User: What surface does this nanobody cover on its target, the SseB protein N-terminal domain-containing protein from Methanobrevibacter?

Target: MEINIEELKKVTLYCPTYKVDDDMNFIAFGDENNFKIAVFTTEEKYEAGYEYLKLDQQEQEYSLYTTDMELFIELAVNDDGFSGLIVNLPEDNMIVDSEKLASLK

Starting binder: QVQLVESGGGSVQPGESLRLSCQASGRDSNIAEMAWYRQAPGKQRELVARITRSQGPIYGDSAWGRFTISRDNTRNTVYLQMTSLNVEDTAVYYCNGLSLKGSSMGSFRDYWGRGTQVTVSS

Predicted starting complex, target first:
Amino acid sequence: MEINIEELKKVTLYCPTYKVDDDMNFIAFGDENNFKIAVFTTEEKYEAGYEYLKLDQQEQEYSLYTTDMELFIELAVNDDGFSGLIVNLPEDNMIVDSEKLASLK
Amino acid sequence: QVQLVESGGGSVQPGESLRLSCQASGRDSNIAEMAWYRQAPGKQRELVARITRSQGPIYGDSAWGRFTISRDNTRNTVYLQMTSLNVEDTAVYYCNGLSLKGSSMGSFRDYWGRGTQVTVSS
Repeated sequence: MEINIEELKKVTLYCPTYKVDDDMNFIAFGDENNFKIAVFTTEEKYEAGYEYLKLDQQEQEYSLYTTDMELFIELAVNDDGFSGLIVNLPEDNMIVDSEKLASLK
Repeated sequence: QVQLVESGGGSVQPGESLRLSCQASGRDSNIAEMAWYRQAPGKQRELVARITRSQGPIYGDSAWGRFTISRDNTRNTVYLQMTSLNVEDTAVYYCNGLSLKGSSMGSFRDYWGRGTQVTVSS
């Protein structure tokens, strides 16, 4: 946190998404009052997660969306139901909770 | 629906400056993040700069040290101040806005402007 906050906010995240009508959606686990979003820190991790989650076998079409940590910091500040990120399924399966994300604001 | 309208593009000589503006308008103006992207002919679109409502800016490699993004939240407007322009900065510059839908479990909507041309030639 004290090292370089701007570099931490610039971490690139690789996110599987799907479209419903005009809306894009991250893959979320949980419910509207307590959900986490699946993200990946590299393309290789994304591909492994894509395979693990069997996204090529779903009726939904999934696309890679790339963004950075700042988007999820903003979500953590504005959506009480968002509880954090699940990073690099299945290999790392690391949780970054929303309170930690909001503290990086 | 949200509309993004860019302005401020044009032709300049190397070393000169330009300021781009992008205004978001529409009924749903909950724009969490605004950004500038650019695309030169034959190249992929690349991030120039990004800014959220509450966070400081993030710059792409091409903008570091020369460009400044800023945001006026009351006017839903983002600016890109470009200085020390060179011929490699020639591109169409696109405004991008991302609206987060609260309580929708991570749903979002992505908006793009039509772009504004920036040409740097000697």

Model: It covers an acidic face of strands, helices and loops, broken by hydrophobic patches. CDR3 lies along the target strand carrying M24 and F26, while CDR2 sits near target D68, E70 and E74. Numbering is sequential along each chain, not an antibody scheme. Every structure and binding outcome here is computed, not measured.

User: Binder L98, in CDR3, rests against target L71. Is L98->V tolerated without loss of affinity?

Model: Yes, and predicted affinity even improves. Valine still meets L71, while binder R53 and L100 gain contact with target E74, and binder F108 with target N25. The shorter side chain may let its neighbours settle closer. This becomes the baseline, the best design so far, on which the next trial builds.

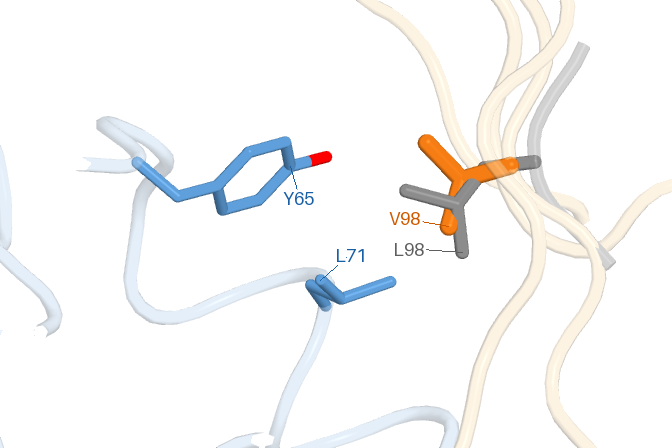
L98->V near target Y65 and L71, with the old side chain gray, the new one orange and target residues blue. Only one of the repeated predictions is pictured each time, with dashes for its possible hydrogen bonds; the text counts only contacts that most of the models share.

User: The backbone of S103, in CDR3, hydrogen-bonds to target D79. Is S103->T an upgrade?

Model: No, more of a predicted sidegrade, so serine stays. Threonine has no lasting contact, and binder K101 loses its salt bridge to target D23, suggesting that neither link is decisive.

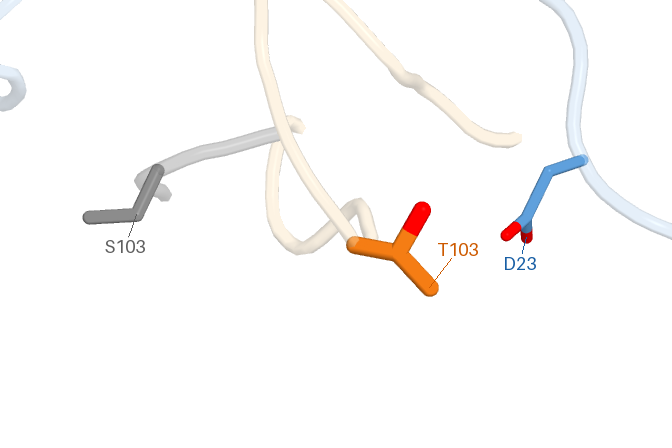
S103->T with target D23, the old binder overlaid on the new pose.

User: F108, in CDR3, lies against target T17, M24, N25, F26 and Y65, and pairs backbones with M24. Is F108->G likely to strengthen binding?

Model: No, it is predicted to weaken it greatly, and no reliable pose emerges. Removing the ring probably empties a hydrophobic patch that anchors the loop.

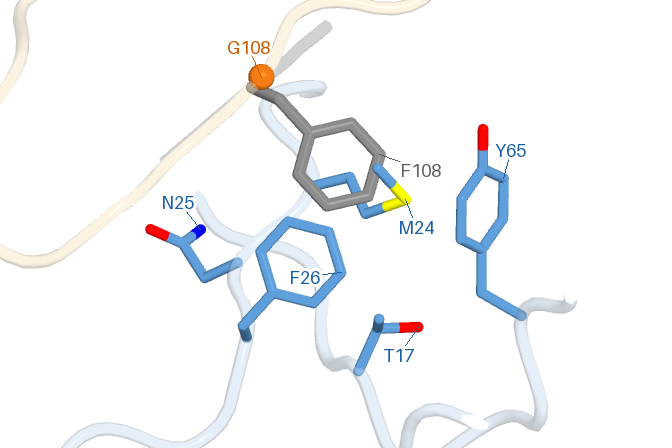
F108->G amid target T17, M24, N25, F26 and Y65.

User: G56, in CDR2, has no consistent target contact. Good or bad for binding: G56->N?

Model: Good, by a large predicted margin, and it joins the baseline. Asparagine only grazes target K10 and D68, but the binder repositions. Binder E33 gains hydrogen bonds to target Y65 and T67, and binder R50 trades its salt bridge with target D68 for a hydrogen bond to Y65. That network may explain the gain, despite lost contacts with target E74.

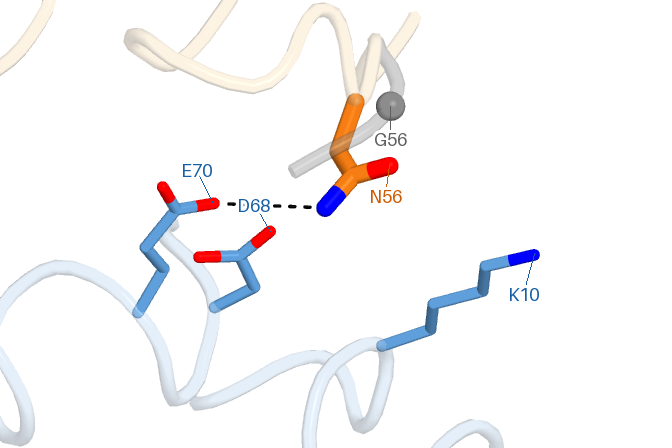
G56->N near target K10, D68 and E70, the old binder overlaid on the new pose.

User: M105, in CDR3, touches target A28, D31, E32 and F35. Does M105->G help or hurt?

Model: It hurts predicted binding. The backbone at binder positions 105 and 106 now bonds to target D79, and the pairing with target F26 disappears. Methionine's packing probably holds this stretch against the strand.

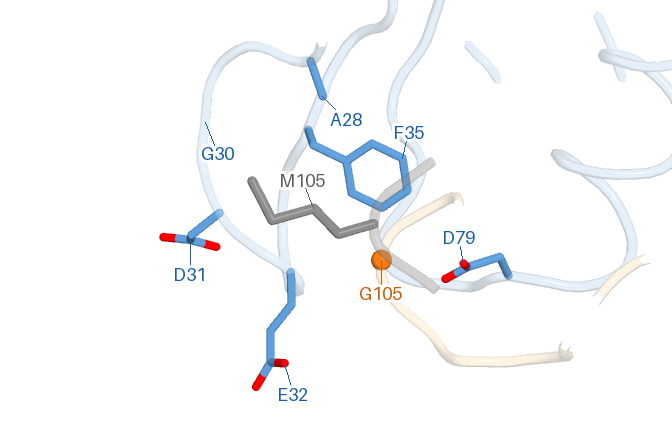
M105->G with target A28, D31, E32, F35 and D79.

User: E33, in CDR1, hydrogen-bonds to target Y65 and T67 and touches L71, but sits near the like-charged D68. Is E33->L likely to be harmful to binding?

Model: Yes, harm is predicted. Leucine meets target E70 and L71 in a shifted pose, and binder R50 swaps its bonds to target Y65 and T66 for a salt bridge with D68. The polar network seems worth more than relief from repulsion.

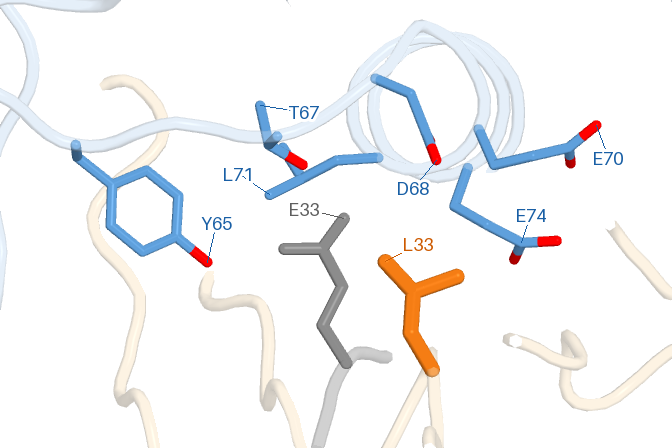
E33->L near target Y65, T67, D68, E70 and L71.

User: R50, in CDR2, leans on target Y65 and hydrogen-bonds to it and to the T66 backbone. Binder S103 currently has no stable contact. Is R50->K/S103->Y tolerated without loss of affinity?

Model: No, predicted affinity falls sharply. Lysine keeps both bonds but lies against target T66 instead of Y65, and binder I58 loses its T66 contact. The new tyrosine's backbone bonds to target D79. Arginine's flat end may suit the Y65 ring better, but the two changes cannot be separated.

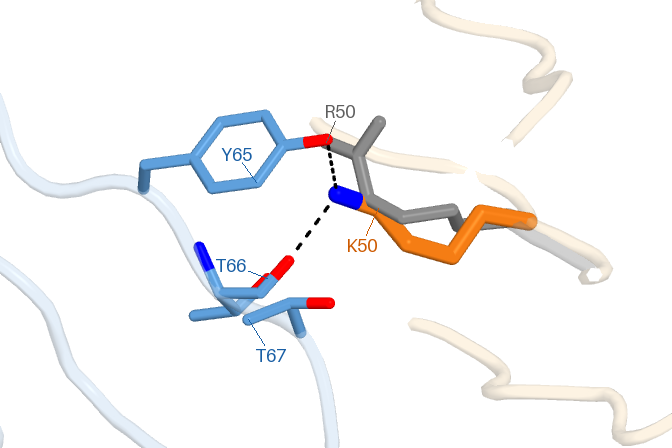
R50->K beside target Y65, T66 and T67.

User: D110, in CDR3, touches target M24. Is D110->F an upgrade?

Model: No, a predicted downgrade. Phenylalanine contacts target M24 and Y65 and pairs backbones with D22, while binder V98 loses touch with M24. Crowding is possible, but the contacts do not clearly explain the loss.

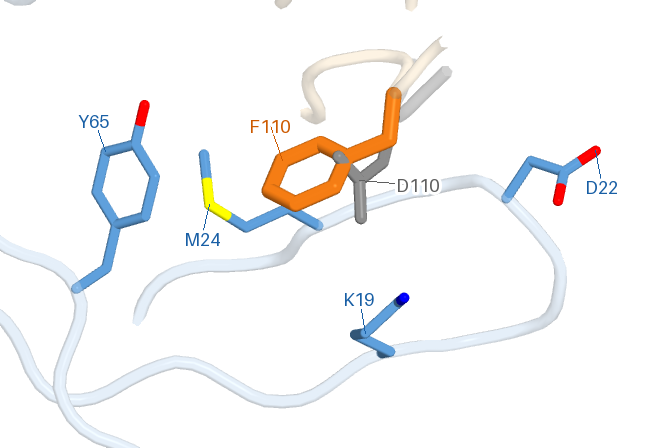
D110->F among target K19, D22, M24 and Y65.

User: Back to binder E33 and its bonds to target Y65 and T67: is E33->M likely to strengthen binding?

Model: No, weaker binding is expected. Like leucine, methionine settles against target E70 and L71, the pose moves, and binder R50 leaves target Y65 for D68. Hydrophobic contact again seems a poor substitute for glutamate's hydrogen bonds.

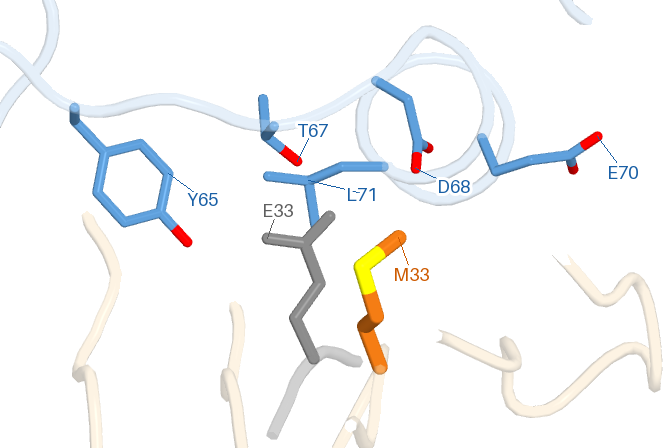
E33->M near target Y65, T67, D68, E70 and L71.

User: In CDR3, G102 just brushes target D79, and D110 touches target M24. Good or bad for binding: G102->Y/D110->N?

Model: Good, as modelled, and both enter the baseline. Tyrosine lies across target L75, N78 and D79 and hydrogen-bonds to E74, while asparagine only skims target D22 and M24. Covering the helix could help, as could shedding a negative charge near an acidic surface, so neither change gets sole credit.

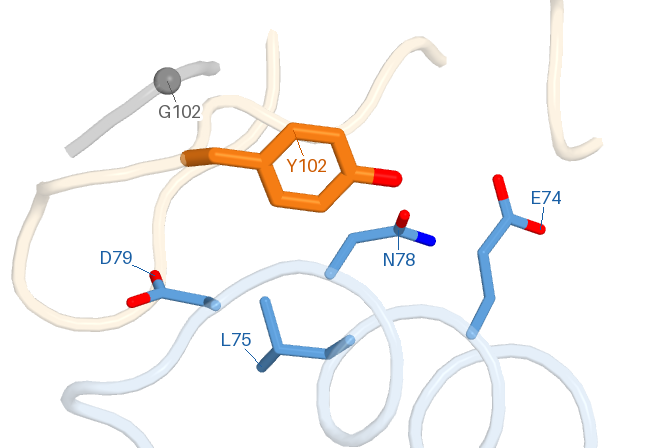
G102->Y beside target E74, L75, N78 and D79.

User: A32, in CDR1, hardly reaches target L71 and E74, while T52, in CDR2, touches and hydrogen-bonds to target D68. Does A32->N/T52->S help or hurt?

Model: It helps in the prediction, and both are carried forward. Asparagine rests on target L71, and serine bonds to target E70, although binder R53 and Y102 lose their polar links to target E74. Together the changes may fit this part of the helix better.

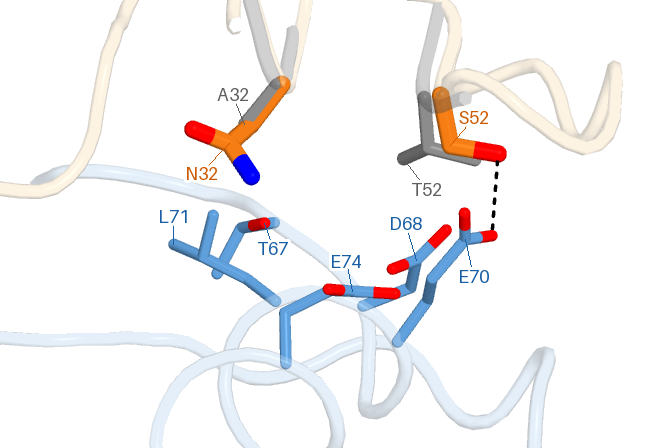
A32->N/T52->S with target D68, E70, L71 and E74.

User: Binder N56 now touches target K10 and bonds to D68, while binder Y102 covers target L75, N78 and D79. Is N56->S/Y102->L likely to be harmful to binding?

Model: Yes, likely harmful by the prediction. Serine keeps only the D68 bond, and leucine reaches only N78. Both smaller side chains cover less of the target, and either could be responsible.

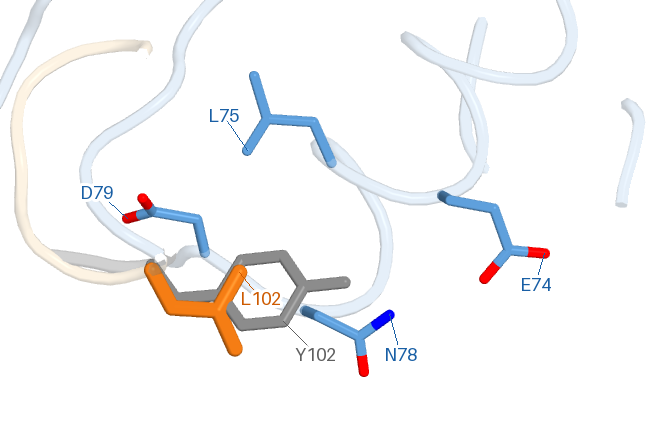
Y102->L beside target E74, L75, N78 and D79.

User: In CDR3, the backbone of S103 again bonds to target D79, and that of G106 pairs with target F26. Is S103->T/G106->M tolerated without loss of affinity?

Model: No, much of the predicted affinity is lost. Threonine drops the D79 bond, while methionine keeps the pairing and adds contact with target F26, A28 and I37. Since S103->T was neutral on an earlier baseline, suspicion falls on methionine. The loop may need glycine's flexibility, though the contacts do not show this.

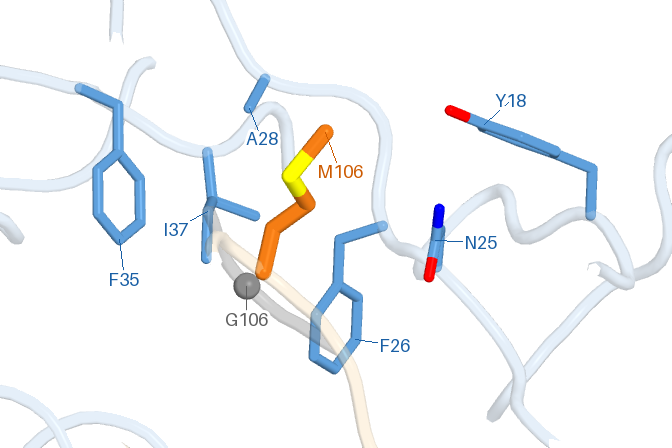
G106->M near target F26, A28, F35 and I37.

User: Binder F108 sits against target T17, M24, F26 and Y65. Is F108->H an upgrade?

Model: No, it is modelled as a downgrade. Histidine bonds to the M24 backbone and still touches M24 and F26, but loses T17 and Y65, and binder G106 unpairs from target F26. A smaller, more polar ring probably fills this patch less well.

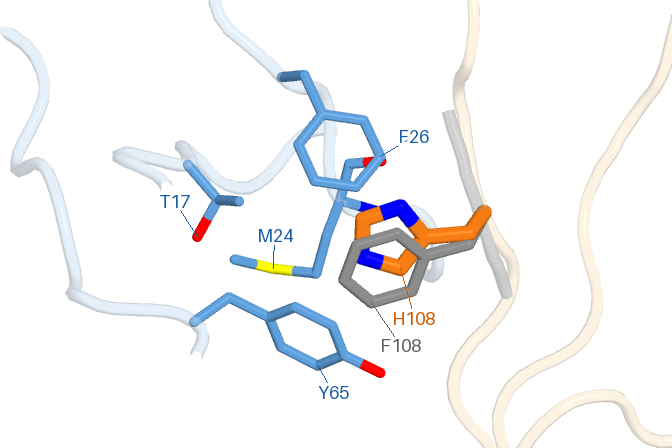
F108->H amid target T17, M24, F26 and Y65.

User: With binder F108 on that patch and binder Y102 on target L75, N78 and D79, is Y102->L/F108->D likely to strengthen binding?

Model: No, computed binding is far weaker. Leucine retains only target N78, and aspartate only target M24. A charge in the hydrophobic patch is probably costly, consistent with the other replacements of F108, although losing the tyrosine may contribute.

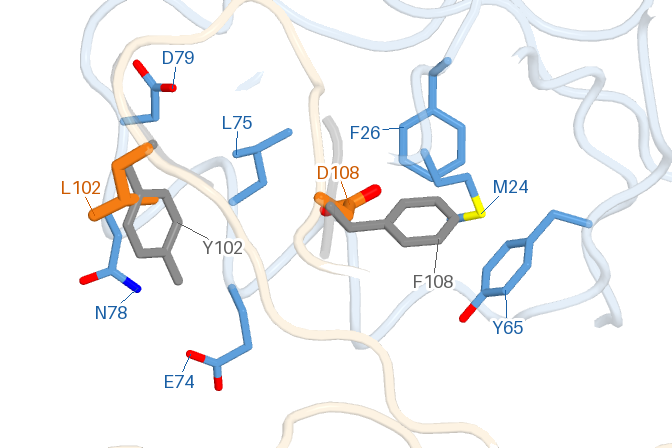
Y102->L/F108->D with target M24, F26, Y65, L75, N78 and D79.

User: Binder N56 contacts target K10 and D68, and S107, in CDR3, touches target N25. Good or bad for binding: N56->D/S107->Q?

Model: Bad, according to the prediction. Glutamine adds a hydrogen bond to N25, but aspartate loses the D68 bond and puts negative charge beside target D68 and E70. Repulsion is a plausible cause, though this trial does not isolate it.

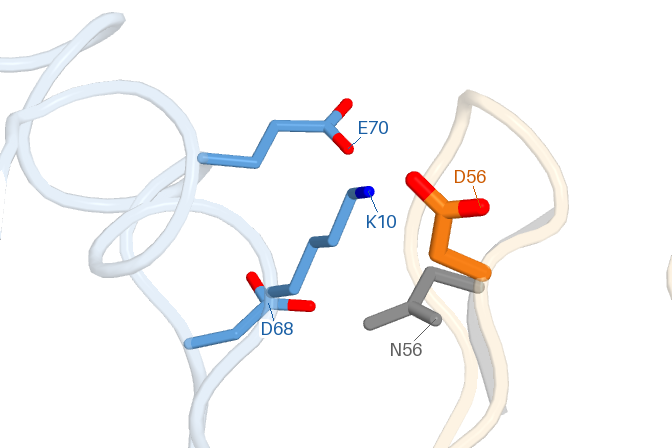
N56->D near target K10, D68 and E70.

User: Binder E33 bonds to target Y65 and T67, and binder G106 pairs with target F26. Does E33->Y/G106->W help or hurt?

Model: It hurts predicted binding badly. Tyrosine bonds to target D68 and the L71 backbone instead, and binder R50 loses target Y65. Tryptophan keeps the pairing and spreads over target N25, F26, A28, F35 and I37. The disrupted polar network, strain in CDR3, or both may outweigh the added contact.

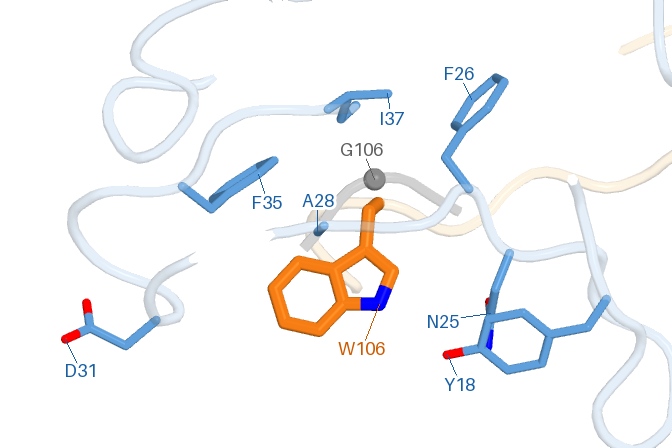
G106->W among target N25, F26, A28, F35 and I37.

User: Binder N110 only skims target D22 and M24. Is N110->Q likely to be harmful to binding?

Model: No, it is predicted to be neutral. The longer amide rests on M24, apparently to little benefit, so the baseline keeps asparagine.

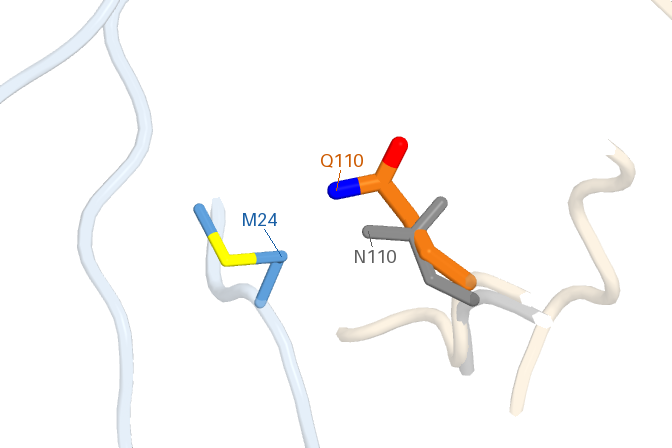
N110->Q beside target M24.

User: Which design comes out best overall?

Model: The one carrying A32->N/T52->S/G56->N/L98->V/G102->Y/D110->N. It is predicted to bind far better than the start, with a confidently modelled interface.

Final binder: QVQLVESGGGSVQPGESLRLSCQASGRDSNINEMAWYRQAPGKQRELVARISRSQNPIYGDSAWGRFTISRDNTRNTVYLQMTSLNVEDTAVYYCNGVSLKYSSMGSFRNYWGRGTQVTVSS

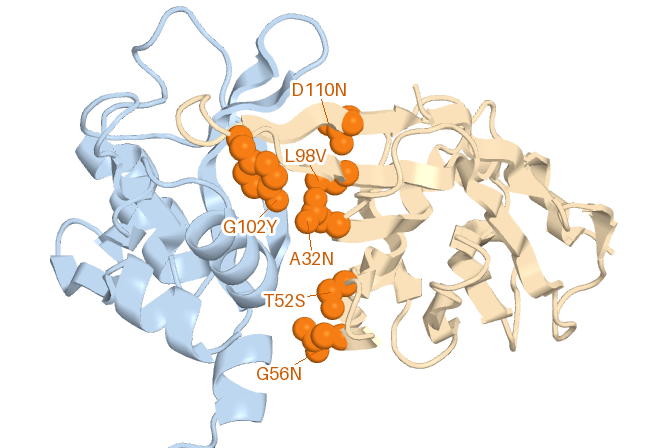
The final complex, with the target pale blue, the binder pale orange and side chains that differ from the start as orange spheres.

User: What does this target want from a binder?

Model: The predictions favor a CDR3 that pairs backbones with target M24 and F26, with phenylalanine at binder position 108 filling the hydrophobic patch, methionine at 105, glycine at 106 and a compact valine at 98. Tyrosine at 102 and a neutral amide at 110 are favored as a pair.

In the other loops, they favor polar side chains: binder E33 and R50 bonding to the target stretch from Y65 to T67, asparagine at 56, and the combination of N32 and S52.

They argue against shrinking binder residue 105 or 108, a hydrophobic side chain at 33, and phenylalanine at 110. Less certainly, because the evidence comes from paired changes, they disfavor bulk at 106 and negative charge at 56. Extra contact alone does not ensure better predicted binding on this surface.